The binder covers a surface made mostly of β-strands, with some adjoining loops, on a DUF7352 domain-containing protein from Pseudomonadota. It is a 115-residue nanobody, and both chains are numbered sequentially, without an antibody numbering scheme. All structures and binding changes here are computed predictions, and none has been checked by measurement.

Target sequence: MRIWKFPLVVTDRQSVLMPAGANLLDVQMQGDECCLWALCDEKAPLSTRHLAMYGTGNPMPDNPGKYVATFQMRGGSLVFHAFESPDLTYTGH

Starting nanobody: QVQLQESGGGLVQAGGSLRLSCAVSGITISDYEMYWYRQAPGKQRELVAIITEDGKALYADSAKGRFTISRDNTKNTVYLQMDNLKPEDTAVYYCNADYDDRFYWGQGTQVTVSS

Co-folded model of the target and the binder:
Amino acid sequence: MRIWKFPLVVTDRQSVLMPAGANLLDVQMQGDECCLWALCDEKAPLSTRHLAMYGTGNPMPDNPGKYVATFQMRGGSLVFHAFESPDLTYTGH
Amino acid sequence: QVQLQESGGGLVQAGGSLRLSCAVSGITISDYEMYWYRQAPGKQRELVAIITEDGKALYADSAKGRFTISRDNTKNTVYLQMDNLKPEDTAVYYCNADYDDRFYWGQGTQVTVSS
């Protein structure tokens, strides 16, 4: 097990490949890079995870998925909340 | 100053092979995992392969069985051997390092696979 960092795009929806079963720890900006930290099993195969990002005050869906982190851009003038969205095939089973 | 420089891309027919290289300066890669990403036109950048400091490799399903990531720590270089190339492998390929709390990226090398 080790913590790895994955690049994200600041966007509404995205897919990220990482070791299967990775535990999502945090999302933060490092300079201009949006980063996701996850606790990974380096022996596991890569699998797809789905993230959604919402700005403060944006309407939320009824089931936004599992909260991951809140991160800031532009010195705090933009604030986003990252969730692992429940895609059509996975609801926490 | 950390720099990553990819090379070895080009135009190749489907079923062909290419070997990408990532020469690294400014850090010694022997203690770090290294990554290959790719980005096709109009798509998000996607992870292709990871190699750990001790040489274990992890692959995306799209690469498994066709691509081999390797490292040569004496040359401070990471490789991606790509065999049985398909048109859907057409993308810009980037090597990536996570060092000193930031990502470092190369400029990318274009791989174009014609049918």
């Amino acid at each position: 097990m080790r913590i790895w960092k994955f690049p994200l795009v600041v966007t509404d929806r995205q897919s990220v490949l990482m070791p299967a079963g990775a535990n999502l720890l945090d999302v933060q900006m490092q300079g201009d890079e949006c980063c996701l930290w996850a606790l990974c099993d380096e022996k596991a195969p890569l699998s797809t995870r789905h993230l959604a990002m919402y700005g403060t005050g944006n309407p939320m869906p009824d089931n936004p998925g599992k909260y991951v982190a809140t991160f800031q851009m532009r010195g705090g003038s933009l604030v986003f909340h990252a969730f692992e969205s429940p895609d059509l095939t996975y609801t926490g089973h | 100053q950390v720099q990553l420089q990819e090379s070895g891309g080009g135009l190749v027919q489907a079923g062909g092979s290419l070997r990408l290289s990532c020469a690294v300066s400014g850090i010694t890669i022997s203690d770090y995992e290294m990554y290959w990403y790719r980005q096709a036109p109009g798509k998000q950048r996607e992870l292709v392969a990871i190699i750990t400091e001790d040489g274990k490799a992890l692959y995306a399903d799209s690469a498994k069985g066709r691509f081999t990531i390797s490292r040569d720590n004496t040359k401070n270089t990471v490789y991606l051997q790509m065999d049985n190339l398909k048109p859907e492998d057409t993308a810009v390929y980037y090597c990536n390092a996570d060092y000193d709390d930031r990502f470092y990226w190369g400029q990318g090398t274009q791989v174009t696979v014609s049918s």

Each mutant is made from the best design so far and compared with it. Substitutions are always in the binder.

Q: What does E33D/E53N/D98Q do? E33 in CDR1 rests against target W4, while E53 in CDR2 and D98 in CDR3 form salt bridges with target R2 and K5, respectively.

A: It is predicted to bind better, and all three substitutions carry forward. D33 adds a salt bridge to target R2 and a hydrogen bond to W4. N53 hydrogen-bonds to R2, Q98 bonds to the K5 backbone, and binder D101 now pairs with K5. The gain may come from adding hydrogen bonds while keeping both positive charges partnered.

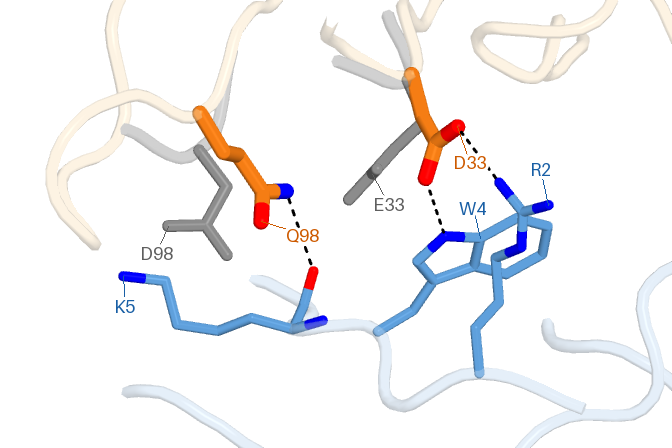
E33D and D98Q, with old side chains in gray, new ones in orange and target R2, W4 and K5 in blue. In every panel, a dashed line is a polar contact in that particular model; the discussion ignores those that don't recur across predictions.

Q: How does T52Q/D54R/D101E fare? T52 touches target R2 and W4, D54 pairs with R2, and D101 binds K5 and Q30.

A: Predicted binding is far worse. Q52 gains hydrogen bonds and E101 keeps the K5 salt bridge, but R54 finds no lasting partner, and binder N53 loses its bond to R2. Putting a positive charge near that arginine is a plausible cause.

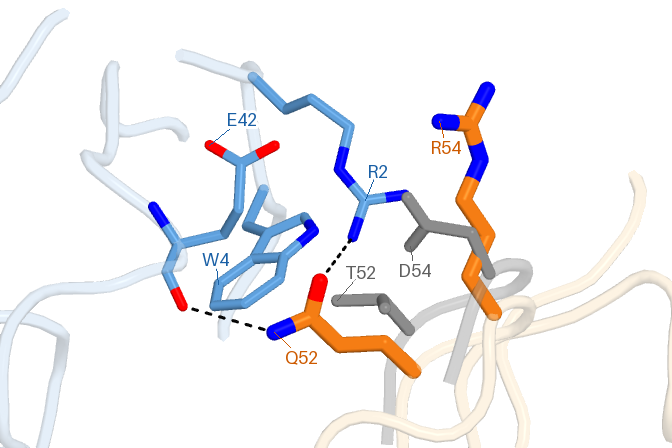
T52Q and D54R beside target R2, W4 and E42.

Q: What about L58F/F103H? L58 in CDR2 sits against target W4, E42 and L46, and F103 in CDR3 against target K5, F6, P7, E33 and C35.

A: The pair is predicted to be severely damaging. The binder cannot be placed reliably, so new contacts are unknown. A rigid ring may fit poorly where leucine sat, though histidine could also contribute.

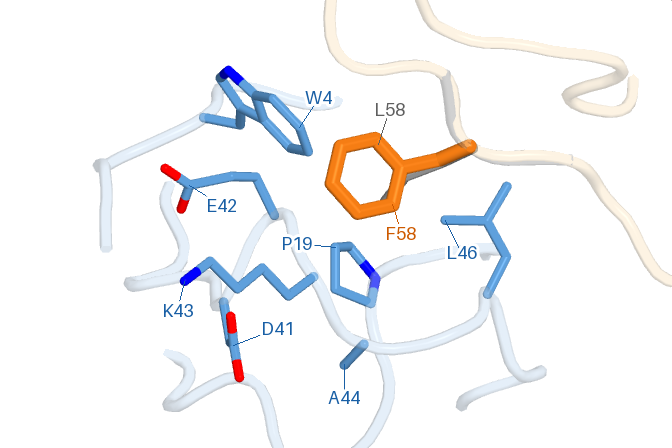
L58F overlaid on the earlier design's pose, near target W4, E42 and L46.

Q: What follows from K56N/L58N/R102E? K56 grazes target E42 and K43, L58 contacts W4, E42 and L46, and R102 brushes K5.

A: This mutant is predicted to bind much worse. N56 and E102 remain peripheral. N58 hydrogen-bonds to the target's E42 backbone but leaves W4, suggesting that a polar bond is a poor trade for hydrophobic contact here.

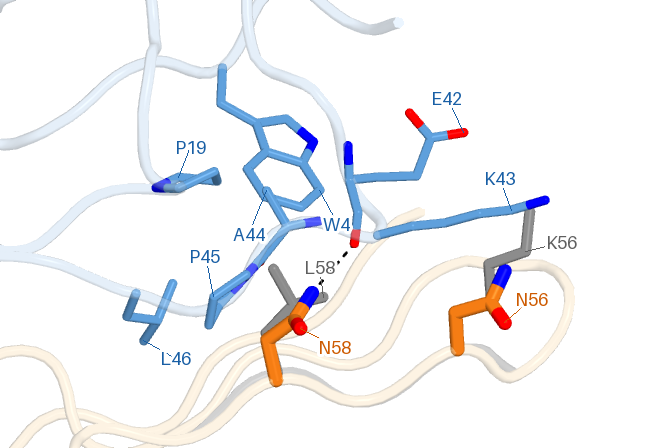
L58N and K56N near target W4, E42, K43 and L46.

Q: And D54E/K56T? D54 forms a salt bridge with target R2, and K56 only skims E42 and K43.

A: These are predicted to be advantageous, and both are kept. E54 preserves the bridge, despite lying near the like-charged target E42. T56 hardly engages, and binder T52 shifts from R2 to E42. Glutamate's longer reach may help, but the contacts offer no clear explanation.

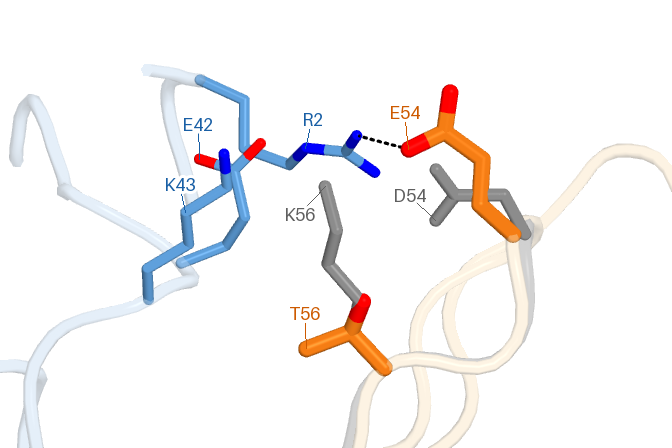
D54E and K56T with target R2, E42 and K43.

Q: What happens with Y35H/N53D/Y59L? Y35 and Y59 lightly touch target W4 and L46, respectively, and N53 hydrogen-bonds to R2.

A: The mutant is predicted to bind worse. H35 loses touch with the target, and L59 stays marginal. D53 forms a salt bridge with R2 while binder E54 loses its own, so the added acid may merely compete for the arginine.

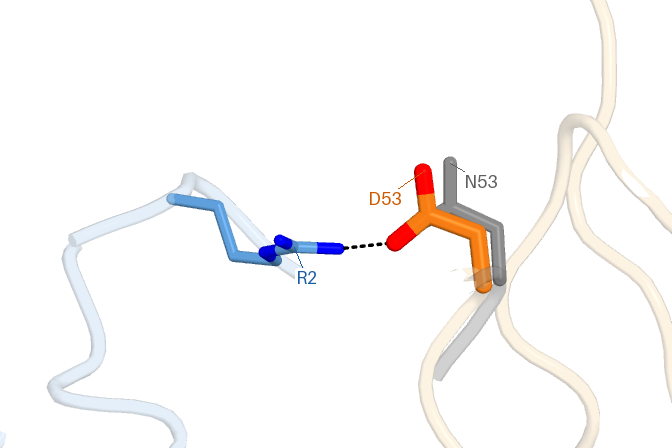
N53D beside target R2.

Q: How does D33K/L58F/F103P compare? D33 binds target R2 and W4, L58 touches W4, E42 and L46, and F103 covers the patch around P7.

A: A large loss of binding is predicted, with no trustworthy placement. Lysine could repel target R2, phenylalanine could crowd its neighbors, and proline could distort CDR3.

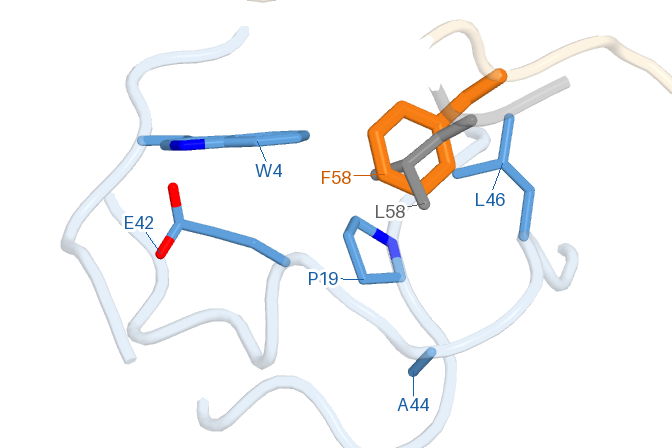
L58F among target W4, P19, E42 and L46.

Q: What about D33V/L58F? D33 again starts out bonded to target R2 and W4, with L58 against W4, E42 and L46.

A: This too is predicted to bind far worse, and its position on the target is uncertain. Valine can supply neither of aspartate's polar bonds, though the ring at 58 may share the blame.

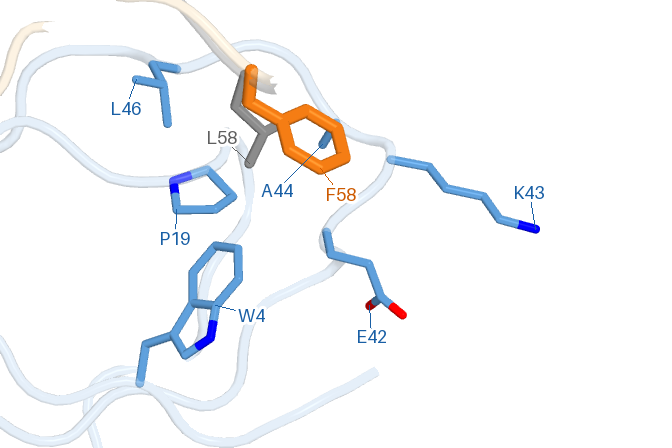
L58F superimposed on the earlier design's pose, with target W4, E42 and L46.

Q: What does Y59W/D101F bring? Y59 grazes target L46, while D101 forms a salt bridge with K5, bonds through its backbone to K5 and Q30, and touches W37.

A: It is predicted to be strongly damaging. W59 stays peripheral, and F101 keeps the backbone bonds but loses the salt bridge and W37 contact. Those losses may matter, as may leaving two large aromatic groups with little to lie against.

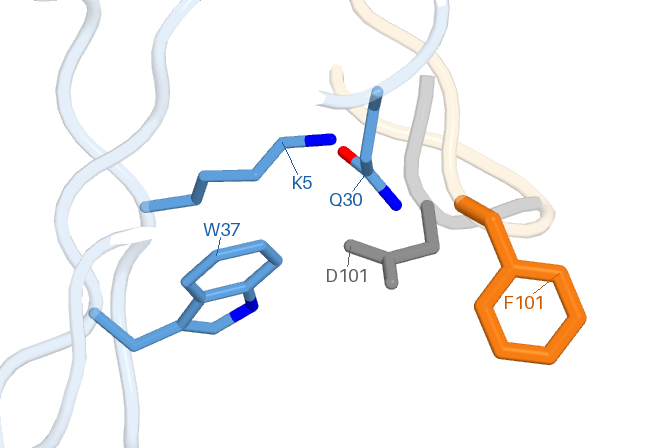
D101F near target K5, Q30 and W37.

Q: How does L58H/Y59D do? L58 lies against target W4, E42 and L46, and Y59 just reaches L46.

A: Much worse binding is predicted. D59 remains marginal. H58 bonds to the target's E42 backbone and touches K43, A44 and L46, but gives up W4. As with asparagine, the new contacts apparently fail to make up for that.

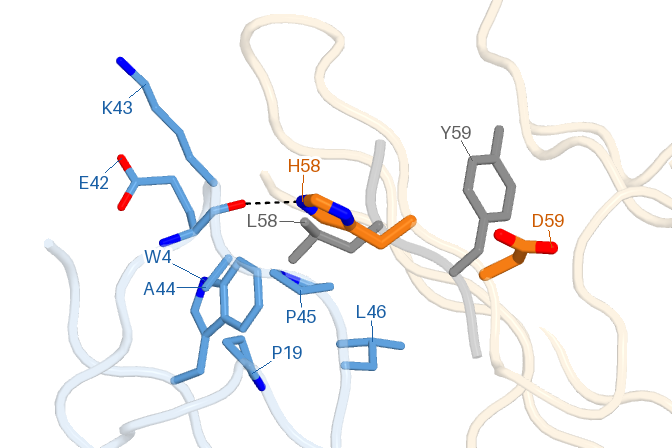
L58H and Y59D near target W4, E42, K43, A44 and L46.

Q: What comes of D33N/N53W/F103V? D33 and N53 both bind target R2, D33 also holds W4, and F103 spans K5, F6 and P7.

A: The trio is predicted to bind far worse, and no dependable complex emerges. Removing a charge and adding bulk beside target R2 could both hurt, as could the smaller side chain at 103.

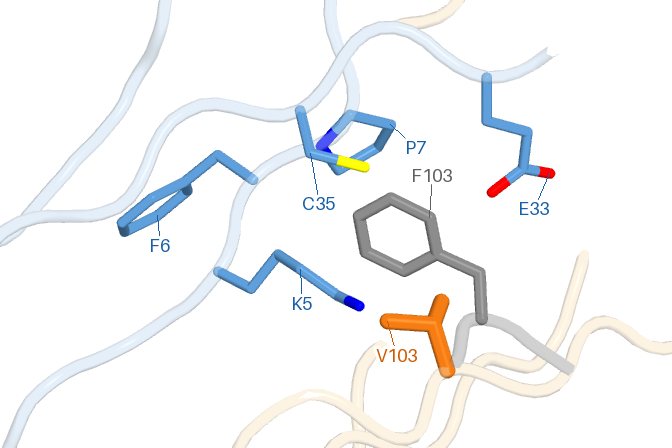
F103V with target K5, F6, P7, E33 and C35.

Q: And N53D/L58N/F103S? N53 hydrogen-bonds to target R2, L58 touches W4, E42 and L46, and F103 covers the P7 patch.

A: The prediction is again heavily damaging. D53 pairs with R2, but N58 leaves W4, S103 makes only faint contact, and binder D101 loses its K5 salt bridge. Reduced hydrophobic contact at two sites probably outweighs the new charge pair.

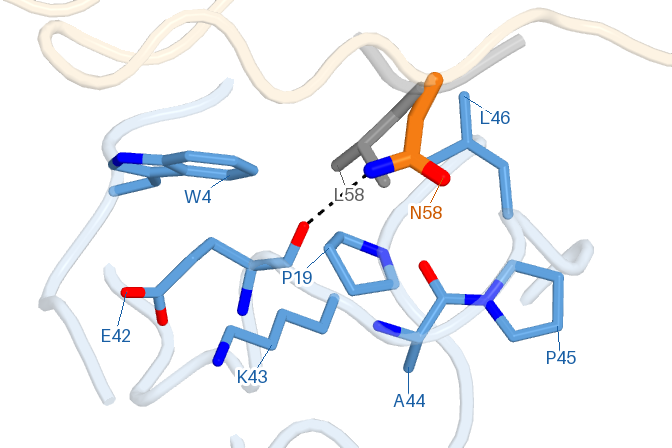
L58N beside target W4, E42 and L46.

Q: What does Y35F do alone? Y35 in CDR1 makes only glancing contact with target W4.

A: It is predicted to bind better and joins the best design so far. F35 now settles against W4, probably because dropping the hydroxyl lets the ring sit closer. The gain comes even though binder D101 loses its bonds to target K5 and Q30, so those appear dispensable in this design.

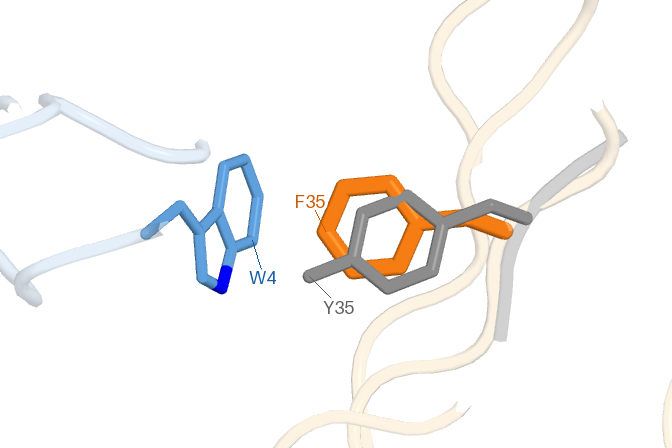
Y35F next to target W4.

Q: What about T56Y? T56 only brushes target E42.

A: It is predicted to be tolerated, with essentially no change, so T56 stays. Y56 lies against target K43 and hydrogen-bonds to its backbone. Contacts at this edge of the site seem to add little.

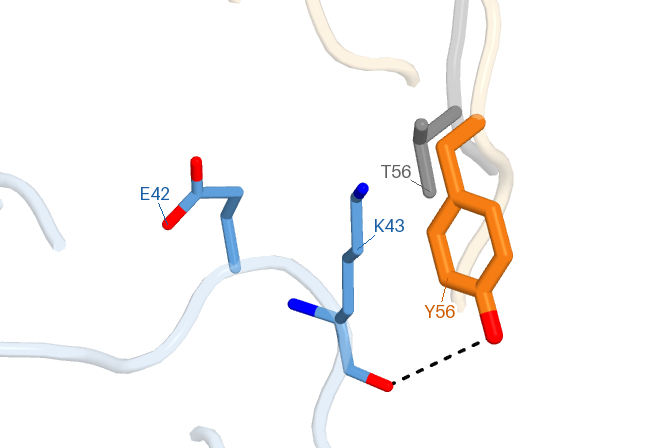
T56Y with target E42 and K43.

Q: How does E54Q/F103Q fare? E54 pairs with target R2 near E42, and F103 by now touches only K5.

A: Predicted binding is about the same, and neither substitution is kept. Q103 still touches K5, while Q54 disengages. Losing the attraction to R2 may be offset by relief from repulsion with E42, and position 103 seems not to need a ring in this design.

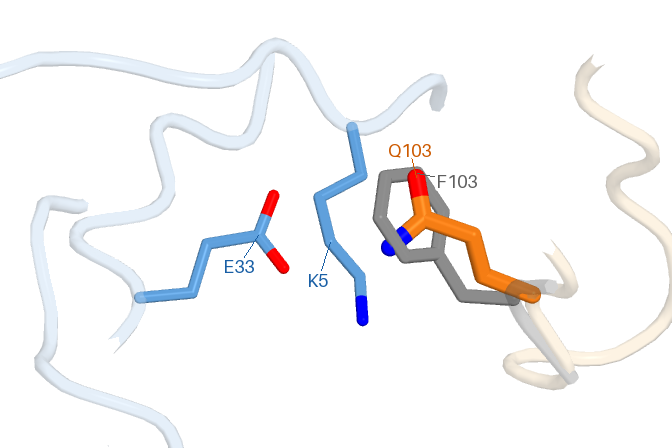
F103Q near target K5 and E33.

Q: What is the effect of I50V? I50 in CDR2 rests against target W4.

A: The change is predicted to be neutral, and I50 is retained. V50 still reaches W4, so isoleucine's extra carbon appears unnecessary.

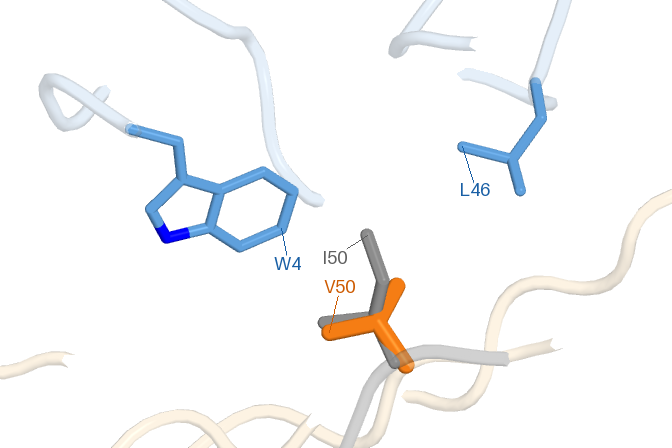
I50V with target W4 and L46.

Q: What happens with D33G/F35Y/L58F? All three original residues touch target W4, with D33 also binding R2 and L58 reaching E42 and L46.

A: This mutant is predicted to bind much worse, and its docking is unresolved. Glycine removes aspartate's bonding groups, tyrosine reverses an earlier gain, and phenylalanine may again be too bulky at 58.

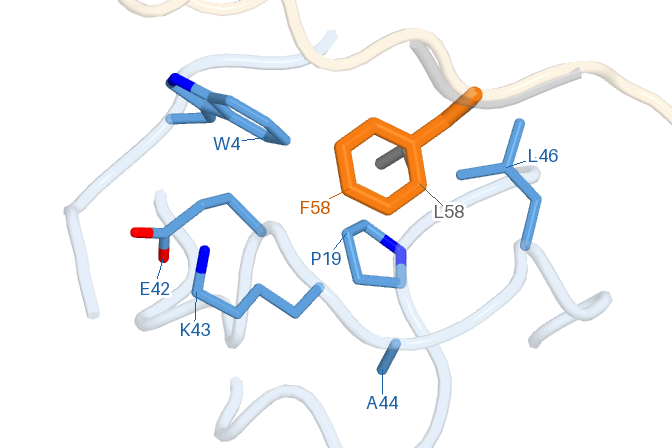
L58F laid over the earlier design's pose, beside target W4, E42 and L46.

Q: How about F35L/L58Y? Both original residues lean on target W4, and L58 also meets E42 and L46.

A: Severe damage is predicted, without a credible binding geometry. Both sites stay largely hydrophobic, which suggests that shape matters around W4 as well.

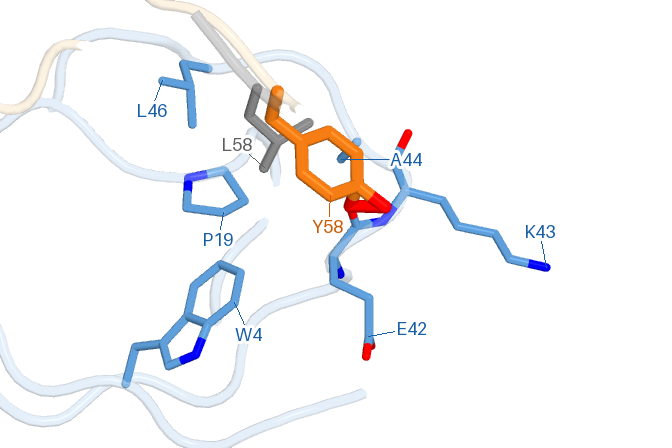
L58Y among target W4, P19, E42 and L46.

Q: What does D33N/Q98L/F103E do? D33 binds target R2 and W4, Q98 hydrogen-bonds to the K5 backbone, and F103 touches K5.

A: It is predicted to bind far worse, and the model cannot settle on a placement. Asparagine cannot form the R2 salt bridge, nor leucine the K5 hydrogen bond, so either loss might contribute.

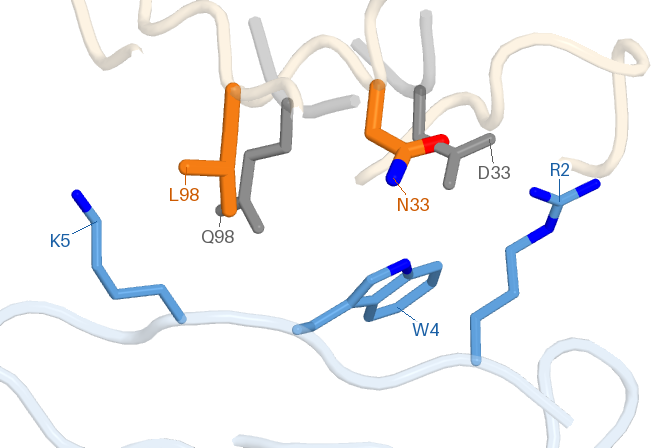
D33N and Q98L with target R2, W4 and K5.

The best design overall is E33D/Y35F/E53N/D54E/K56T/D98Q. It is predicted to bind far better than the starting nanobody, and its interface is modelled with confidence.

Final sequence: QVQLQESGGGLVQAGGSLRLSCAVSGITISDYDMFWYRQAPGKQRELVAIITNEGTALYADSAKGRFTISRDNTKNTVYLQMDNLKPEDTAVYYCNAQYDDRFYWGQGTQVTVSS

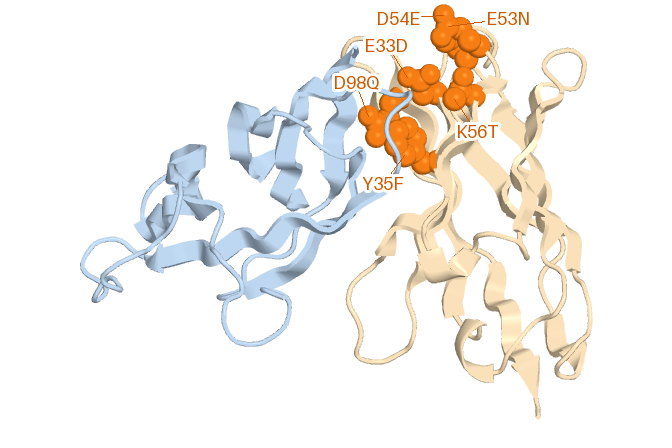
The final complex, with the target in pale blue, the binder in pale orange and side chains that differ from the start as orange spheres.

The predictions favor a close, mostly nonpolar fit around target W4, supplied by binder F35, I50, T52 and L58. Phenylalanine beats tyrosine at 35, and valine serves as well as isoleucine at 50. Aromatic and polar replacements for L58 are best avoided: every mutant carrying one is predicted to bind far worse, although none tests it alone.

Near target R2, the predictions favor aspartate at binder position 33, which also hydrogen-bonds to W4, supported by N53 and E54. Mutants that replace D33, add an acid at 53 or put arginine at 54 all fare worse, again alongside other substitutions. At target K5, the favored design uses Q98 to hydrogen-bond to the backbone and needs no salt bridge.

Framework residues complete the interface, untested by substitution: binder Y37 and W105 lie against target P7, L47 against L17 and L46, and Q44 against V9. Position 56 appears forgiving, and 103 accepts glutamine in the final background when paired with E54Q. Above all, the predictions favor keeping the snug fit around target W4 and the polar bonds to R2 over adding contacts at the rim.